The target is an ABM domain-containing protein from Enterobacterales.

Target sequence (residues cited without a prefix): MHSLINVIAYITAKPGHETIVERALKVAEQAVQAEAGCQSYVLTQDIQQPRRYVMLECWSSQDALDTHMQQPPFKTLLAEIDGLAELEVVVTKTLAE

Starting antibody Fv (heavy chain H: and light chain L:, each numbered sequentially): VH: QVQLQESGPGLVKPSETLSLTCTVSGFSIKRDNWHWVRQAPGKGLEWLGVILSKSLTFYNTPFTSRLTISVDTSKNQFSLKLSSVTAADTAVYYCARIKLGYFAHWGQGTLVTVSS VL: EIVLTQSPDFQSVTPKEKVTITCRASQSIDDKLHWYQQKPDQSPKLLIKHASELLSGIPSRFSGSGSGTDFTLTINSLEAEDAATYYCQQWFELPITFGQGTKLEIK

Modelled complex:
């Protein structure tokens, strides 16, 4: 039995770039849903910091997450938001049992 | 206003590790993503990789097993380590910052020669 | 990965002539292509962003066009100082890739 892998990605758009960053994140959200091992991939917004977006992700395994990072949806997202947003990523395993 | 400057040894022996540091001035390294690009003598530009946040990296395919990019926020620096070098790794190495999808800021470049 | 193929690799040109350099992408990259000029012993210098947007301070004899897979950099009335190597670069997806370069020399 493998632990699920969670990702909390904080994406803070620089001032004036919110619309571009949000659109790019929504495109990724839609495209990633069909990827193998994707358990959830949900774009959310910080209620008190509107320029801060949070992608809440769950993957069936580390291998699934590693594969995702090599797929076009993720590669396109990174290229599009580079220079437009600050990115912080936290990867966790689910503490089950 | 933003300035990037590479530093490190200009000569590295084969099979050893090439190590370079980029010092960032006029901007906080925590606020952006940082790239390395190289150019072998007489050849074109080759993108090596980027560090996204302090721990997430993306490396160009040929370098995934040999390349490490890291950040030292206390010194406002980011670094490149390339292990197991050969003569093919002789190049001018640039650190760079992307703005709006293009490389807006480049260091001056530093030549690293891999030779016995 | 996205391969960018420039043409020609090298061209010897006469001042005042029009020069055209092409860049072809292995897949559609919309307008996410940039052009750089590099002179010997210097870092690359951005000329054109997003296929056609001339950067402030770049002479108007430079222009860019194209979208999708086929892109062109044009230098109208070439000047001696334009002798350099020119690169296209895509920013559609990682890894970032460059064309192999086009070297222009003045006769």
């Amino acid at each position: 039995m493998h632990s699920l892998i969670n990702v909390i990605a904080y994406i803070t758009a620089k001032p004036g770039h919110e619309t571009i960053v949000e659109r790019a994140l929504k495109v990724a959200e839609q495209a990633v849903q069909a990827e193998a091992g994707c358990q959830s991939y949900v774009l959310t917004q910080d209620i008190q910091q509107p320029r801060r977006y949070v992608m809440l992700e769950c993957w069936s395994s580390q291998d699934a997450l590693d594969t995702h990072m090599q797929q076009p949806p993720f590669k396109t997202l990174l290229a599009e938001i580079d220079g437009l947003a600050e990115l912080e990523v936290v990867v966790t395993k689910t503490l089950a049992e | 206003q933003v300035q990037l400057q590479e530093s490190g040894p200009g000569l590295v022996k084969p099979s050893e590790t090439l190590s370079l540091t980029c010092t960032v001035s006029g901007f906080s390294i925590k606020r952006d993503n940082w790239h390395w690009v190289r150019q072998a003598p007489g050849k074109g530009l080759e993108w090596l990789g980027v560090i996204l946040s302090k721990s997430l990296t993306f490396y160009n395919t040929p370098f995934t097993s040999r390349l490490t990019i890291s950040v030292d926020t206390s010194k406002n620096q980011f670094s490149l380590k390339l292990s197991s070098v050969t003569a093919a790794d002789t190049a001018v190495y640039y650190c760079a910052r992307i703005k709006l999808g293009y490389f807006a800021h480049w260091g001056q470049g530093t030549l690293v020669t891999v030779s016995s | 990965e996205i391969v960018l193929t420039q043409s020609p690799d090298f061209q010897s040109v006469t001042p005042k002539e029009k020069v055209t350099i092409t860049c072809r992408a292995s897949q559609s990259i919309d307008d996410k292509l940039h052009w750089y000029q590099q002179k010997p012993d210097q870092s690359p210098k951005l000329l054109i962003k997003h296929a056609s947007e001339l950067l402030s301070g770049i002479p108007s004899r430079f222009s860019g066009s194209g979208s999708g897979t086929d892109f062109t950099l044009t230098i109208n009335s070439l000047e001696a100082e334009d002798a350099a190597t020119y690169y296209c670069q895509q920013w559609f997806e990682l890894p970032i890739t460059f064309g192999q370069g086009t070297k222009l020399e003045i006769k």

All structures and binding effects described here are computed predictions, not measurements.

Trial 1 makes L:W91→S in CDR-L3, and the predicted binding verdict is strongly favorable. The starting design cannot be placed on the target with any confidence, whereas the variant settles into a pose in which L:S91 just grazes the helix residue A79. Since serine contributes so little contact, the benefit probably comes from removing a bulky indole ring that has no room there. This variant becomes the parent, the design on which further mutations are made.

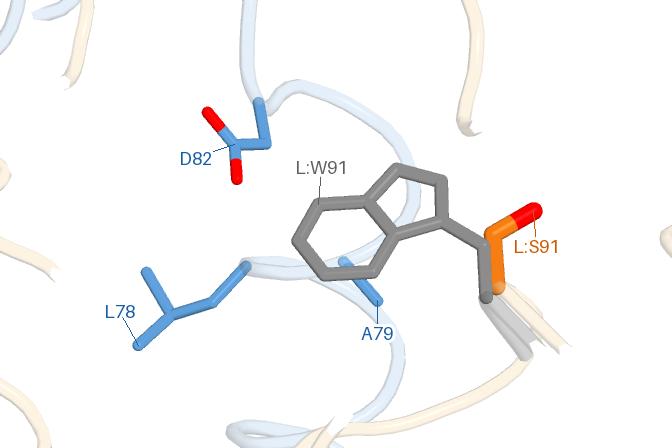
L:W91→S beside target L78, A79 and D82, with the old side chain in gray, the new one in orange and target residues in blue. In every panel, a dashed line is a polar contact in that particular model; only those that persist from model to model count as bonds in the text.

In trial 2, where H:F58→L is made in CDR-H2, the modelled affinity slips. The parent's phenylalanine rests against K75. Leucine instead meets F74 and L78 on the same helix, while L:L94 picks up K75. These hydrophobic contacts look reasonable, so the loss has no obvious cause, although a broad aromatic ring may cover this surface better. H:F58 stays.

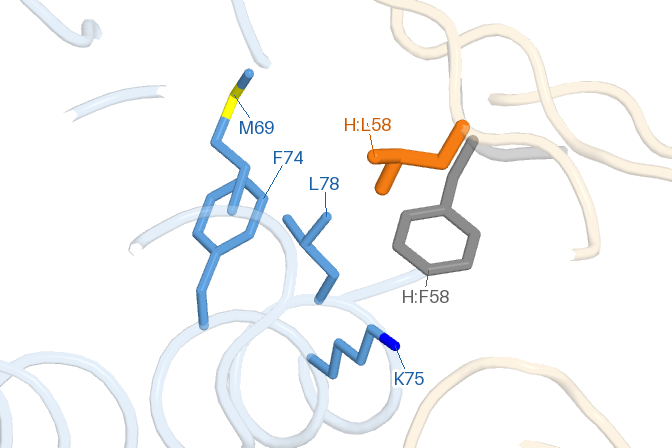
H:F58→L with target M69, F74, K75 and L78.

Trial 3 introduces H:D32→Y in CDR-H1, which leaves the binder roughly on par with the parent in predicted binding. Aspartate forms a salt bridge with K14 in a target loop, while tyrosine finds no lasting partner. Elsewhere, H:N33 gains contact with G83 and H:L52 with D82, which may offset the lost charge pair. With no clear advantage, the mutation is not carried forward.

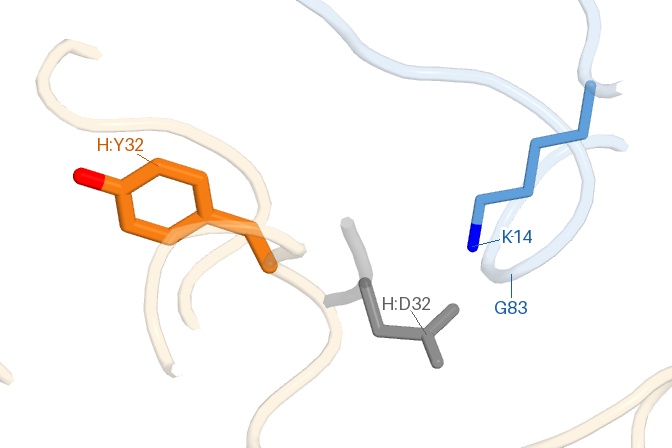
H:D32→Y with target K14 and G83.

With H:I98→R in CDR-H3, trial 4, computed binding comes out weaker than for the parent. Isoleucine simply lies against D82. Arginine keeps that contact, adds a salt bridge to D82, and both touches A79 and hydrogen-bonds to its backbone. More interactions need not mean a better interface: stripping water from a large charged group is costly, and here that cost may exceed the return. The parent keeps H:I98.

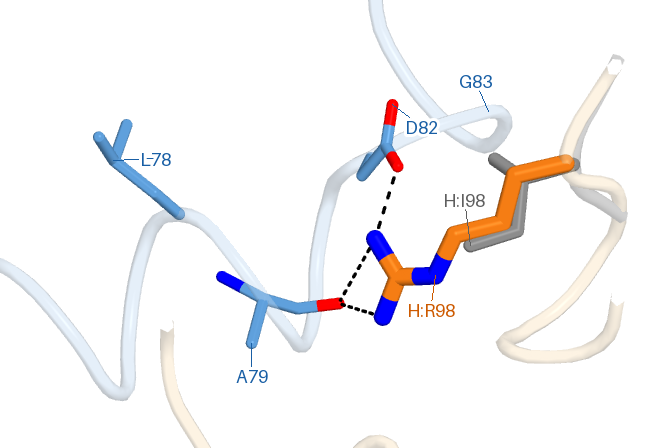
H:I98→R with target L78, A79, D82 and G83.

Trial 5 tests H:N33→V in CDR-H1, which lowers the predicted affinity. The asparagine hydrogen-bonds to D82, whereas valine only brushes D82, G83 and A85. Valine's side chain cannot donate a hydrogen bond, so the likely problem is that the target's carboxylate loses a polar partner and gets little in exchange. H:N33 is retained.

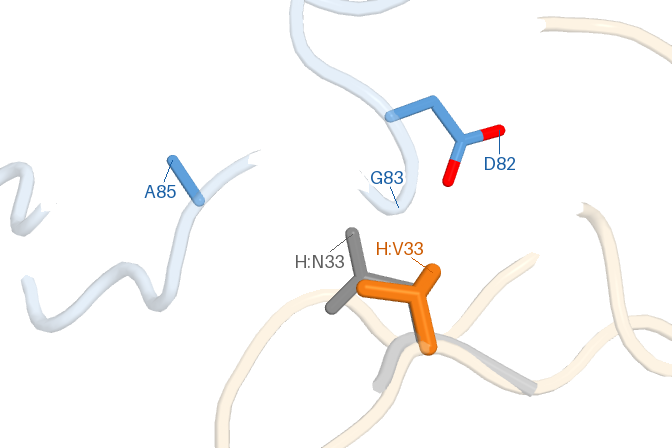
H:N33→V with target D82, G83 and A85.

Trial 6 combines H:R31→G in CDR-H1 with H:K54→S in CDR-H2, and relative to the parent, the pair makes the modelled interaction much stronger. H:R31 has a backbone hydrogen bond to K14, while glycine only skims K14, A85 and E86. H:K54 has no stable contact, but serine lies against L87 and E88 and forms a backbone-to-backbone hydrogen bond with L87, in a target strand.

The neighbors adjust too. H:S53 gains a hydrogen bond to the L87 backbone, H:F58 moves from K75 to M69 and F74, and L:L94 leaves A79. Shedding long, charged side chains plausibly lets CDR-H2 dock against the strand, though this trial cannot divide the credit between the mutations. Both pass into the new parent.

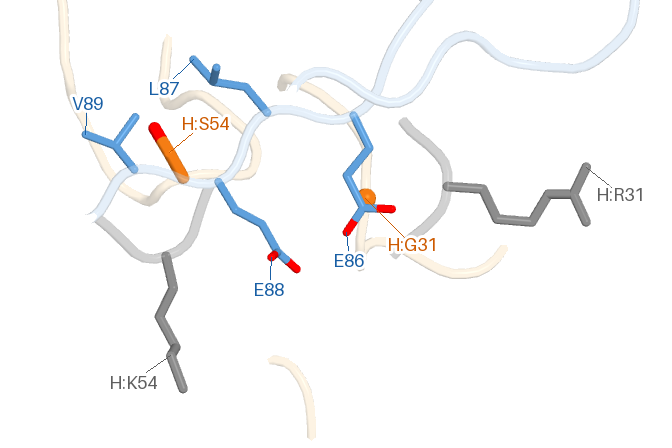
H:R31→G and H:K54→S with target E86, L87, E88 and V89.

For trial 7, which pairs H:D32→A with L:S91→D, the computed verdict on binding is strongly unfavorable. In the parent, H:D32 pairs with K14 while sitting near the like-charged D82, and L:S91 lightly touches A79. The variant has no reliable pose to inspect. Because the K14 salt bridge is dispensable in trial 3, one suspects the new negative charge at L:91, facing an already acidic patch, but neither mutation is tested alone. Both are dropped.

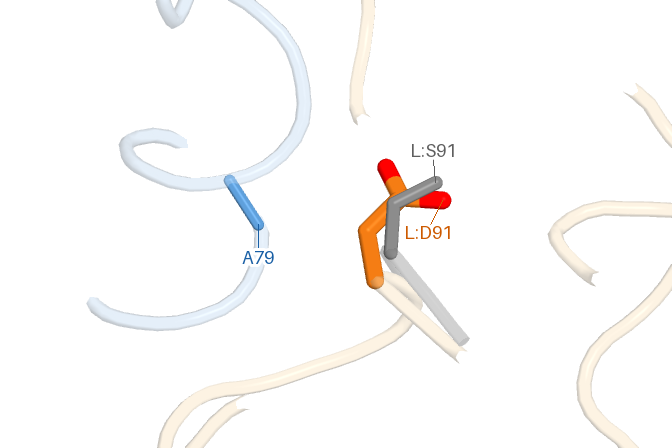
L:S91→D near target A79, with the variant laid onto the parent's pose.

Where H:I98→A is made, in trial 8, the expected affinity falls steeply. The parent's isoleucine sits against D82, and with alanine the complex no longer has a well-defined arrangement. Taken with the arginine result, this suggests that the position needs nonpolar bulk, either to fill space beside D82 or to support the shape of CDR-H3. The parent is unchanged.

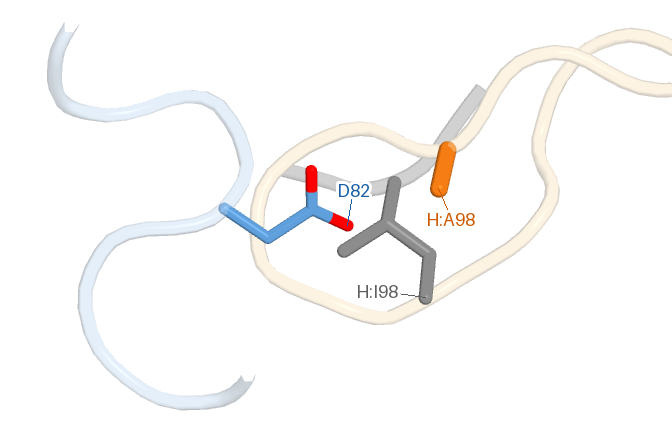
H:I98→A with target D82.

In trial 9, H:S54→T is predicted to make the binder far inferior to the parent at engaging the target. Serine nestles against L87 and E88, with its backbone bonded to that of L87, while the threonine variant yields no trustworthy placement. Threonine keeps the hydroxyl but adds a methyl branch next to the backbone, which may crowd the strand or strain the loop. Serine stays.

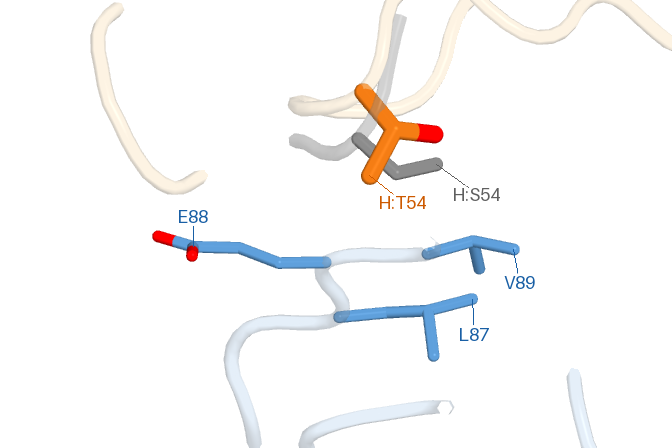
H:S54→T with target L87, E88 and V89.

With H:K99→F in CDR-H3, trial 10, modelled binding comes out stronger than for the parent. Lysine contacts L84, and phenylalanine keeps that contact while also reaching H17, thereby spanning two target loops. L:K32 also comes to rest on E80. An aromatic ring probably suits the leucine and histidine surfaces better than a flexible, charged chain does. The mutation joins the parent.

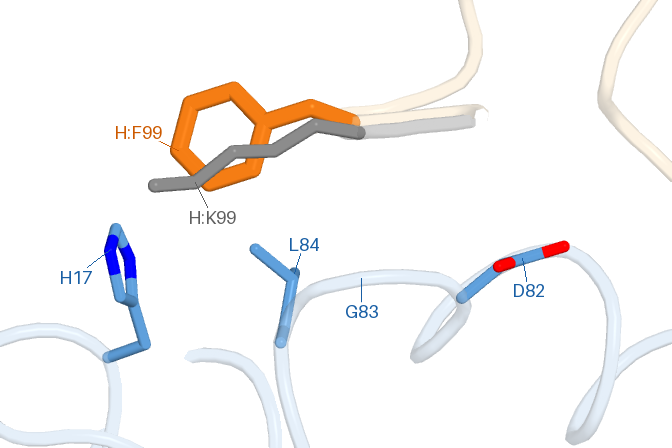
H:K99→F with target H17, D82, G83 and L84.

Trial 11 makes H:S54→A, which sharply lowers the computed affinity. Alanine holds neither the hydrogen bond nor the packing that serine has with L87. The effect spreads: H:F58 leaves F74 and L78 for K75, L:L94 returns to A79, and L:K32 loses E80. This resembles the arrangement before trial 6. Alanine is smaller than serine, so crowding is an unlikely cause, and the hydroxyl may instead help position the loop. The mutation is set aside.

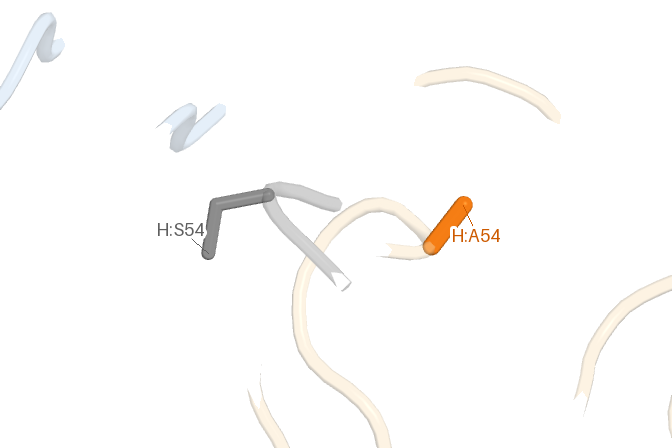
H:S54→A, with the parent laid onto the variant's pose and no target residue near enough to be drawn.

Relative to the parent, H:S54→V in trial 12 makes the predicted interaction weaker. Valine likewise loses hold of L87, H:F58 again trades F74 and L78 for K75, and L:K32 parts from E80. Valine is branched like threonine and has no hydroxyl, and either feature could disfavor the close approach to the strand. The parent keeps its serine.

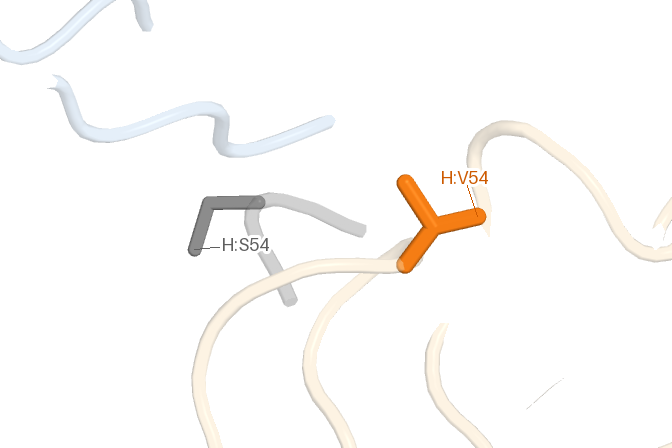
H:S54→V, with the parent superimposed on the variant's pose and no target residue within drawing range.

Looking at H:S54→Q in trial 13, the modelled binding verdict is unfavorable. Glutamine makes no persistent contact, although neighboring H:S53 now leans on L87. H:F58, L:L94 and L:K32 shift as they do with alanine. Polarity alone therefore seems insufficient, and serine may be preferred for being both compact and polar. The contacts do not explain why glutamine and valine cost less than alanine and threonine. H:S54 remains.

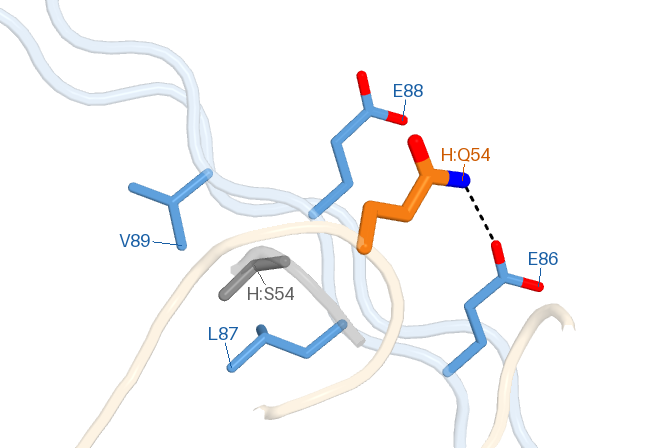
H:S54→Q with target E86, L87, E88 and V89.

Where H:D32→W is made, in trial 14, the predicted affinity drops. Tryptophan replaces the K14 salt bridge with packing against K14 and G83. H:G31 gains a backbone hydrogen bond to K14, and the positive H:R97 is no longer close to that lysine. These changes look helpful, and tyrosine gives up the same salt bridge without evident penalty in an earlier parent, so the contacts leave the result unexplained. The larger ring may simply be harder to accommodate. Aspartate is kept.

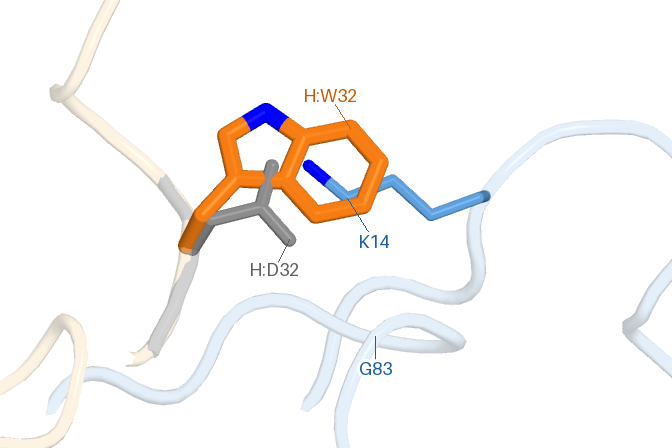
H:D32→W with target K14 and G83.

In trial 15, H:L52→R in CDR-H2 is expected to leave binding far inferior to the parent's. Leucine makes a hydrophobic contact with L78 on the target helix, and the arginine variant has no dependable pose. A long, charged side chain presumably fits poorly where two leucines meet. The parent retains H:L52.

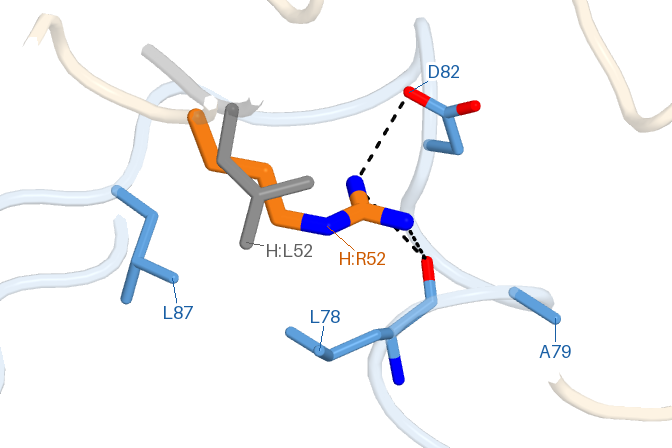
H:L52→R with target L78, A79, D82 and L87.

With L:L94→H in CDR-L3, trial 16, computed binding comes out much weaker than for the parent. Leucine lies against K75 and L78, and its backbone hydrogen-bonds to that of K75. Histidine still touches both residues and adds A79, but the backbone bond disappears, as do the L:E93 hydrogen bond to T76 and the L:K32 contact with E80. The rigid, more polar ring may nudge the light chain out of register with the helix. The mutation is not kept.

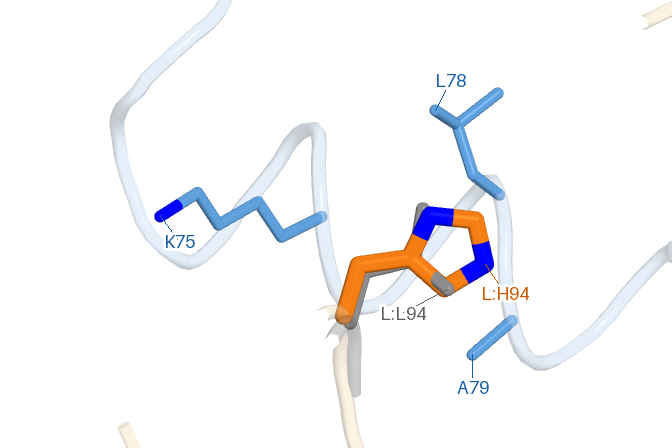
L:L94→H with target K75, L78 and A79.

The best design overall is the one from trial 10, carrying L:W91→S, H:R31→G, H:K54→S and H:K99→F. It is predicted to bind far better than the start, and its interface is modelled with confidence.

Final sequence: VH: QVQLQESGPGLVKPSETLSLTCTVSGFSIKGDNWHWVRQAPGKGLEWLGVILSSSLTFYNTPFTSRLTISVDTSKNQFSLKLSSVTAADTAVYYCARIFLGYFAHWGQGTLVTVSS VL: EIVLTQSPDFQSVTPKEKVTITCRASQSIDDKLHWYQQKPDQSPKLLIKHASELLSGIPSRFSGSGSGTDFTLTINSLEAEDAATYYCQQSFELPITFGQGTKLEIK

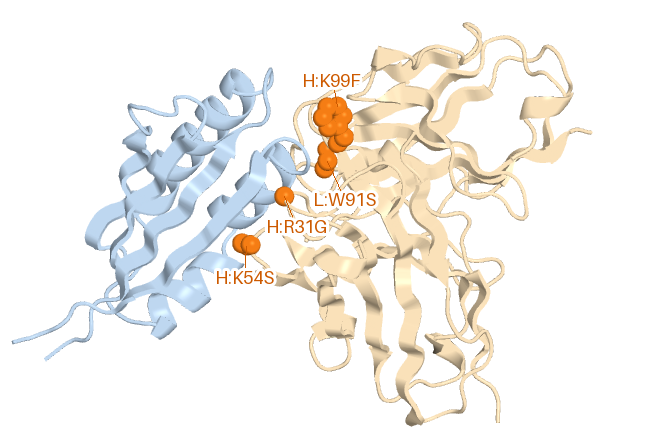
The whole final complex, with the target in pale blue, the binder in pale orange and the side chains that differ from the start as orange spheres.

Against this target, the predictions favor a binder that engages a helix, the nearby loops and a strand together. Along the helix, they favor hydrophobic side chains: H:F58 on F74 and L78, H:L52 on L78, and L:L94 on K75 and L78. L:F92 and L:E93 meet T76, though neither is varied here, and L:91 does best with a small, neutral serine.

At the loops, the preferred arrangement gives D82 hydrogen bonds from H:N33 and the untested H:H35, with the nonpolar bulk of H:I98 alongside. An aromatic ring at H:99 covers H17 and L84, while the H:D32 salt bridge to K14 appears replaceable. At the strand, H:S53 and H:S54 bond to the L87 backbone, and serine outranks every alternative tried at H:54.

The predictions disfavor arginine at H:52 or H:98, histidine at L:94, tryptophan at L:91 or H:32, valine at H:33, and smaller side chains at H:58 or H:98. They tend to reward side chains that fit while preserving the backbone hydrogen bonds to K75 and L87, more than side chains that merely add contacts.